The site on this target, a DinB superfamily protein from Bacteroidota, posed a mixed chemical problem: a binder had to cover exposed hydrophobic groups while accommodating the polar and charged ones among them. Its helices presented histidines, aromatic rings and an arginine, and an adjoining loop offered nonpolar side chains and backbone groups between an aspartate and a lysine. All structures and binding outcomes described here were predicted by computation, and none came from an assay.

Target sequence: MDNFFAELFERELLKLKDELNKFKDENNIWQAAAGITNTAGTLTLHLLGNLNFTIGTQLGQTGYVRNREQEFSLTGVPRETLVADIEKTIEVIRFSFETVDRARLDEPYTLDFVGPKSTGWYLTFFYGHFTYHMGQINYLRRILEAD

Starting sequence of the 82-residue minibinder: GKEELEAEIEELLKIVFALQAEIAKQGPQPEVGRETRARVAQLEVAYGMAKMDDPLEEAIELLKQLIVAQRELLQMLEEASN

In the starting model, the binder's second helix supplied most of the contacts, reaching both the target's helices and its loop from Asp112 to Lys117. The first helix also touched that loop. Each variant was compared with the parent sequence, meaning the best design up to that point.

The first variant changed binder Lys51 to Tyr in the second helix and Gln75 to Ala in the third. Neither original residue had a steady contact with the target. The variant was predicted to outperform the starting design and became the parent sequence. Tyr51 packed against target Phe113, while Ala75 made no lasting contact. The pairing of aromatic rings was a plausible source of the gain, but the two mutations were not separated.

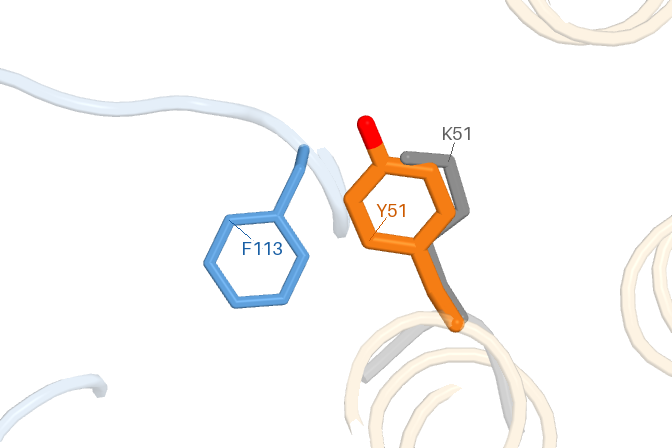
Binder Lys51 to Tyr beside target Phe113, with the old side chain in gray, the new one in orange and target residues in blue. The close-ups each come from a single predicted structure, whose polar contacts are dashed; the text follows the consensus of the predictions, so the two can differ.

The binder was next altered by Glu10 to Lys, at a first-helix position that did not engage the target. Its predicted grip stayed about as it was, and the parent sequence was retained. The lysine also found no partner, which probably explained why reversing the charge mattered so little.

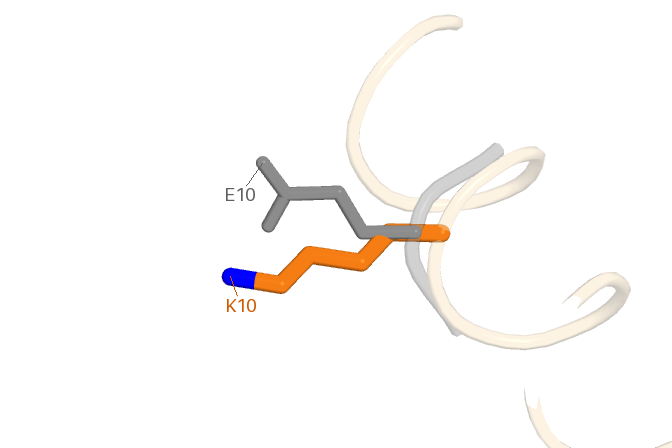
Binder Glu10 to Lys, with no target residue close enough to be drawn.

Binder Phe17, in the first helix, rested against Asp112, Gly115 and Pro116 of the target loop. With Phe17 to His, predicted binding suffered, and the mutation was dropped. The histidine still lay against Gly115 and Pro116 and formed a hydrogen bond to the backbone of Asp112, while binder Glu44 picked up a contact with target Val114. In this setting, the added hydrogen bond may not have compensated for a smaller, more polar ring.

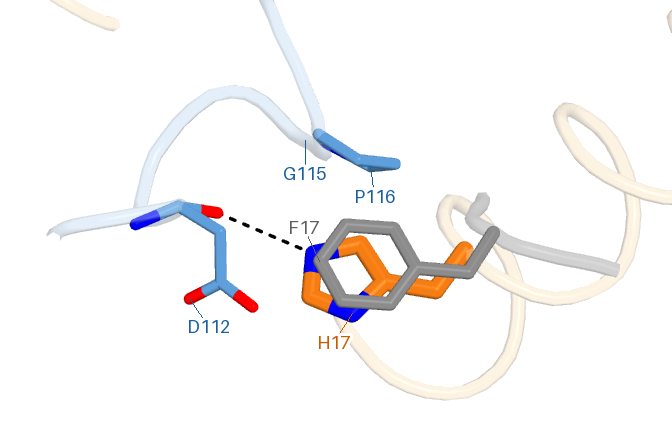
Binder Phe17 to His with target Asp112, Gly115 and Pro116.

Glu44 to Lys was then assessed at a second-helix position where the binder formed a salt bridge with target Lys117. The variant fell far below the parent sequence in predicted binding and was discarded. Lys44 held no steady contact. Binder Val45 and Met49 both lost their packing on target Phe125, and Met49 also left His129, although binder Asp54 gained a backbone hydrogen bond to target Arg68. Replacing an ion pair with two like charges probably pushed the helix out of its seat.

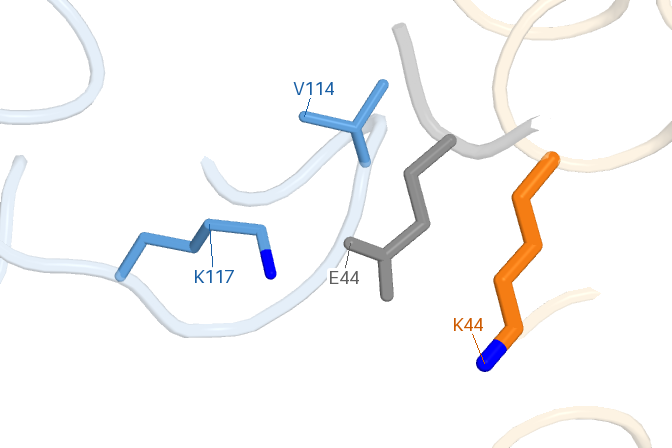
Binder Glu44 to Lys with target Val114 and Lys117.

Another variant combined binder Glu10 to Lys with Met52 to Glu. Glu10 had no partner, whereas Met52, in the second helix, nestled among target Phe113, Phe125, Phe126 and His129 and made a backbone hydrogen bond to Arg68. Binding was expected to be weaker than that of the parent sequence, which stayed in place. Glu52 kept the contacts with Arg68 and His129, packed on His46, hydrogen-bonded to Asn50 and formed a salt bridge with Arg66, but it lost all three phenylalanines. Binder Asp53 added a backbone hydrogen bond to target Arg68. Because Glu10 to Lys had been neutral alone, position 52 was the likely cause: the new polar contacts apparently could not replace a flexible nonpolar side chain in an aromatic pocket.

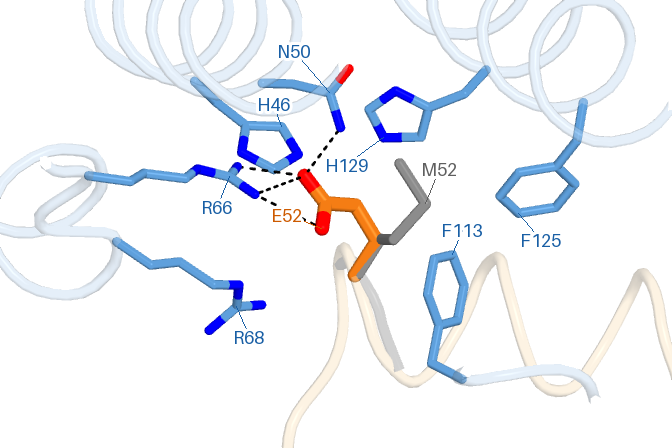
Binder Met52 to Glu with target His46, Asn50, Arg66, Arg68, Phe113, Phe125 and His129.

Binder Met49 to Lys and Tyr51 to Trp were introduced together in the second helix. Met49 had covered target Phe125, His129 and Tyr132, and Tyr51 had leaned on Phe113. This binder was predicted to underperform the parent sequence by a wide margin and was set aside. It could not be placed reliably on the target, so its contacts were unknown. A charge on an aromatic surface or an oversized ring could each have been responsible, and this variant alone could not distinguish them.

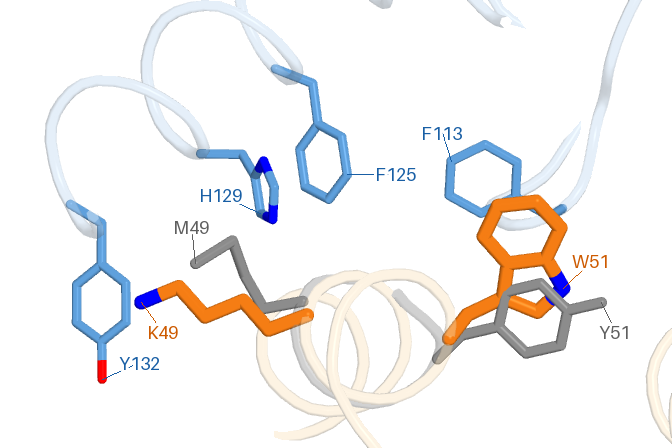
Binder Met49 to Lys and Tyr51 to Trp with target Phe113, Phe125, His129 and Tyr132.

Tyr51 to Phe removed the hydroxyl from the binder ring that contacted target Phe113. The modelled hold on the target was essentially unchanged, and tyrosine was kept. Phe51 packed on the same residue, and two contacts with target Val114 appeared: a hydrogen bond from binder Gln20 to its backbone and packing by binder Glu44. The hydroxyl therefore seemed dispensable.

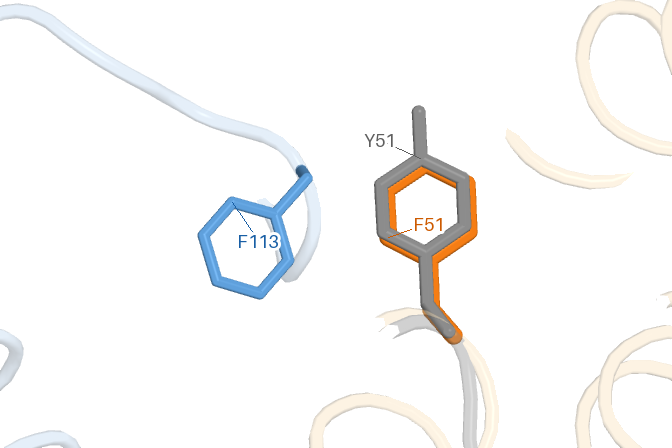
Binder Tyr51 to Phe beside target Phe113.

Binder Asp53, at the end of the second helix, hydrogen-bonded to target His46, His129 and His133. On mutation of Asp53 to Ile, predicted binding deteriorated sharply, and the aspartate was retained. No dependable bound arrangement emerged. An isoleucine side chain cannot form hydrogen bonds, so it presumably left the three histidines facing a hydrocarbon in place of their polar partner.

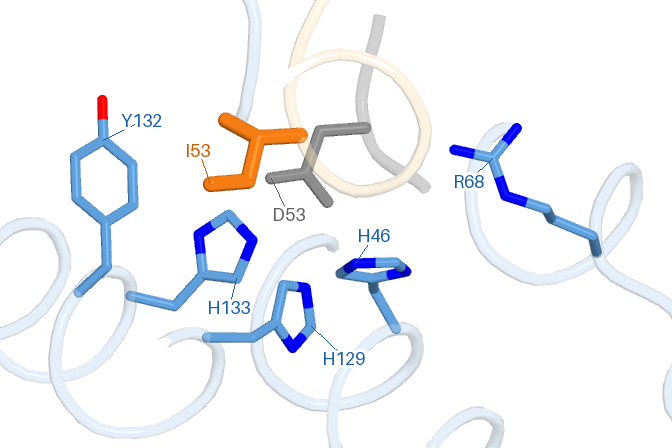
Binder Asp53 to Ile with target His46, Arg68, His129, Tyr132 and His133.

Pro55 to Gln was evaluated in the binder loop following the second helix, where the proline had no persistent target contact. The variant surpassed the parent sequence in predicted binding and replaced it. Gln55 made no persistent contact either, but binder Tyr51 gained a backbone hydrogen bond to target Arg68. Releasing proline's backbone constraint may have let the neighboring helix end settle differently, though the contacts did not establish a cause.

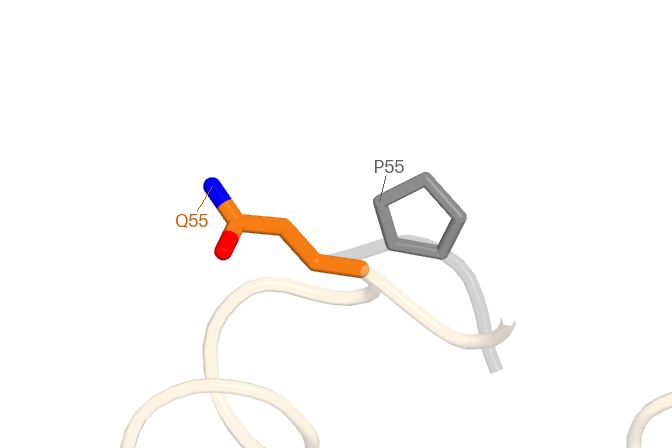
Binder Pro55 to Gln, with no target residue near enough to be drawn.

Binder Ser81, near the end of the third helix, had no steady interaction with the target. For Ser81 to Asn, binding was expected to be on par with the parent sequence, and the mutation was not adopted. The asparagine likewise stayed clear of the target, consistent with an exchange of small polar residues outside the interface.

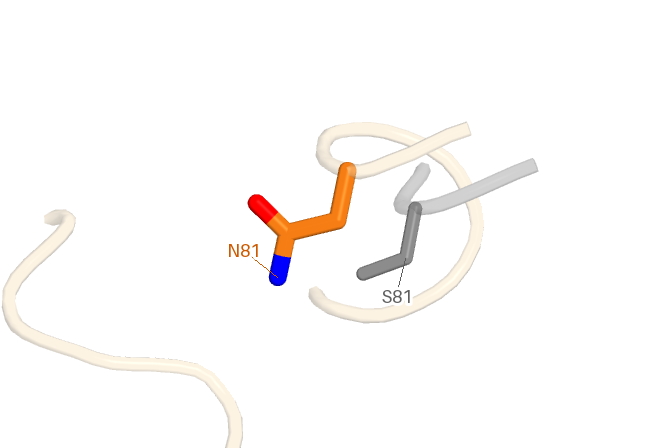
Binder Ser81 to Asn, with no target residue in drawing range.

Tyr51 to Trp was then made alone. In the parent sequence, this binder tyrosine packed on target Phe113 and had a backbone hydrogen bond to Arg68. The variant was predicted to match the parent sequence, so tyrosine remained. Trp51 kept the packing but not the hydrogen bond, and binder Gln20 bonded to the backbone of target Val114. All three aromatic residues thus appeared to suit this position. That pointed to Met49 to Lys as the main liability in the earlier pair, although the parent sequence had since acquired Gln55.

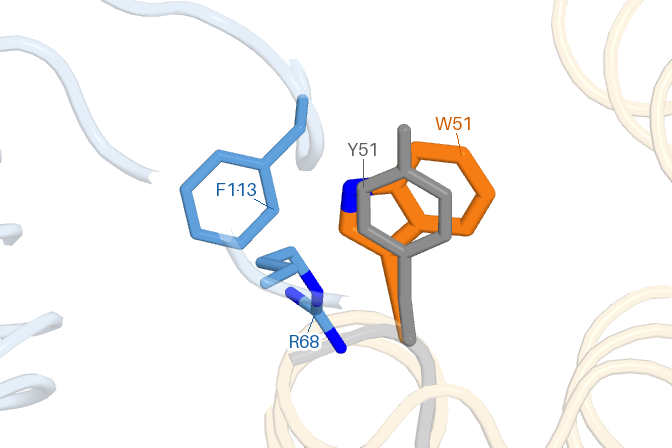
Binder Tyr51 to Trp with target Arg68 and Phe113.

The binder's first helix was modified by Leu13 to Phe, where the leucine only grazed target Phe113. The predicted grip tightened, and this variant became the parent sequence. Phe13 packed against both Phe113 and Val114. Binder Phe17 also gained packing on target Pro116, and binder Gln20 formed a hydrogen bond to the backbone of target Val114. The larger ring probably filled space that leucine had left open, seating the helix more closely against the loop.

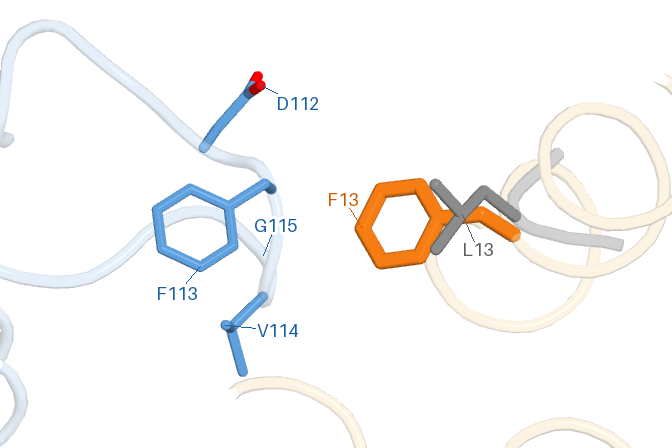
Binder Leu13 to Phe with target Asp112, Phe113, Val114 and Gly115.

Gln20 to Glu replaced the binder amide that hydrogen-bonded to the backbone of target Val114. Computed binding worsened, and the glutamine was kept. Glu20 had no stable contact with the target. A glutamine side chain can donate a hydrogen bond to a backbone carbonyl, whereas a charged glutamate cannot, which likely accounted for the loss.

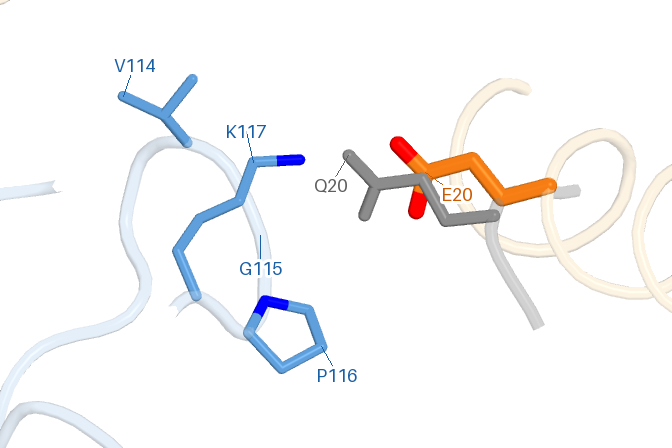
Binder Gln20 to Glu with target Val114, Gly115, Pro116 and Lys117.

Asp53 to Glu lengthened by one methylene the binder side chain that engaged target His46, His129 and His133. The variant was predicted to bind less well than the parent sequence and was not carried forward. Glu53 still hydrogen-bonded to all three histidines and also packed on His133, so the contacts alone did not explain the decline. The longer chain may have had to adopt a strained conformation to reach the same partners.

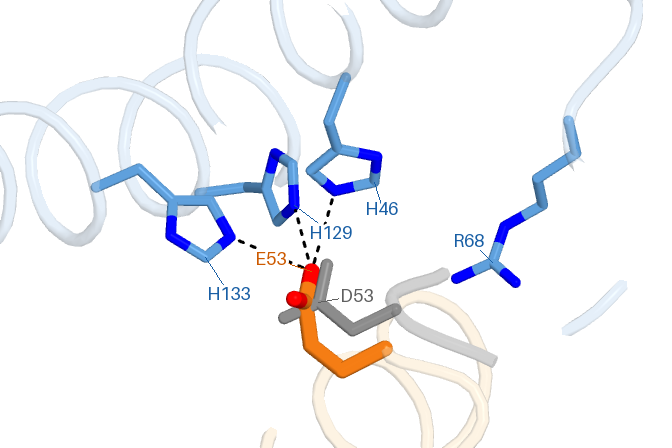
Binder Asp53 to Glu with target His46, Arg68, His129 and His133.

Asp53 to Asn preserved the size of the binder residue facing those three histidines while removing its charge. Binding was expected to be much weaker than that of the parent sequence, and the variant was rejected. The prediction yielded no trustworthy position for the binder. Together with the isoleucine and glutamate variants, this suggested that the histidine cluster needed a carboxylate and was best served by a short one.

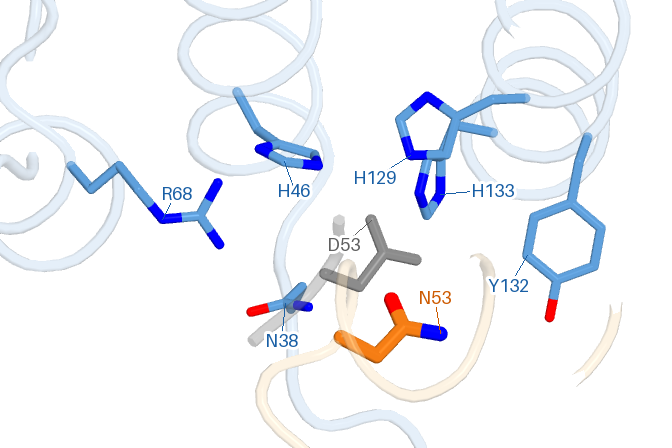
Binder Asp53 to Asn, laid onto the earlier design's pose, with target Asn38, His46, Arg68, His129, Tyr132 and His133.

Binder Phe17 to His was paired with Arg37 to Gln. Phe17 lay on target Gly115 and Pro116, while Arg37, in the second helix, had no regular partner. The variant was predicted to perform about as well as the parent sequence, which was retained. His17 traded the packing for a hydrogen bond to target Asp112, and Gln37 made no steady contact. Histidine had been unfavorable here before, but the parent sequence now carried Gln55 and Phe13, and the effects of that background and of Gln37 could not be separated.

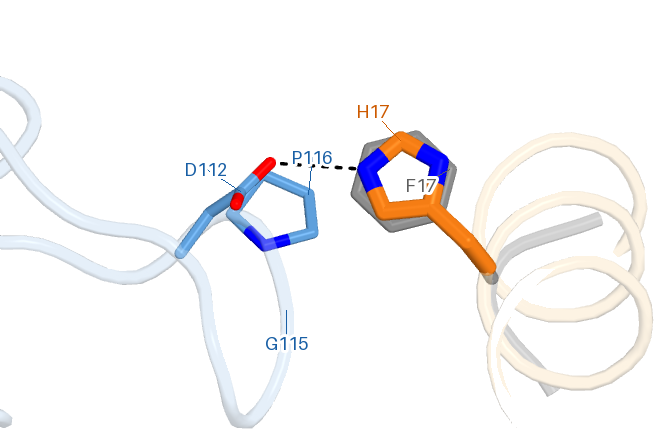
Binder Phe17 to His with target Asp112, Gly115 and Pro116.

The best design overall carried Leu13 to Phe, Lys51 to Tyr, Pro55 to Gln and Gln75 to Ala. It was predicted to bind far better than the starting design, and its interface was modelled with confidence.

Final sequence: GKEELEAEIEELFKIVFALQAEIAKQGPQPEVGRETRARVAQLEVAYGMAYMDDQLEEAIELLKQLIVAQRELLAMLEEASN

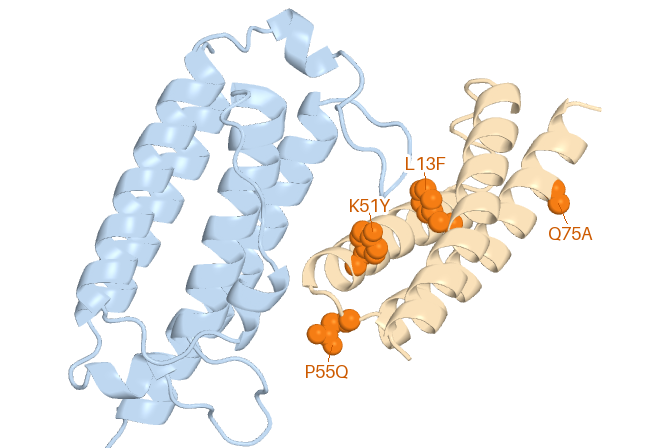
The whole final complex, with the target in pale blue, the binder in pale orange and the side chains that differ from the start as orange spheres.

On the helical part of this target, the predictions favored aspartate at binder position 53, facing His46, His129 and His133. Glutamate was inferior there, and asparagine and isoleucine were much worse. They also favored nonpolar side chains on the target's aromatic surface, with binder Met52 in the phenylalanine pocket and Met49 and Val45 against Phe125. Binder Asp54 paired with target Arg68 in the final model, but its contribution was not tested.

Along the target loop, the predictions favored phenylalanine at binder position 13 and an aromatic ring at 51 to cover target Phe113, a hydrogen-bond donor at 20 for the backbone of Val114, and an acid at 44 opposite Lys117. Phenylalanine was the safer choice at binder position 17, and glutamine was preferred to proline at 55, probably for an indirect reason. The changes to avoid were a positive charge at 44, a carboxylate at 20, loss of the carboxylate at 53 and, on the evidence of paired mutations, lysine at 49 or glutamate at 52.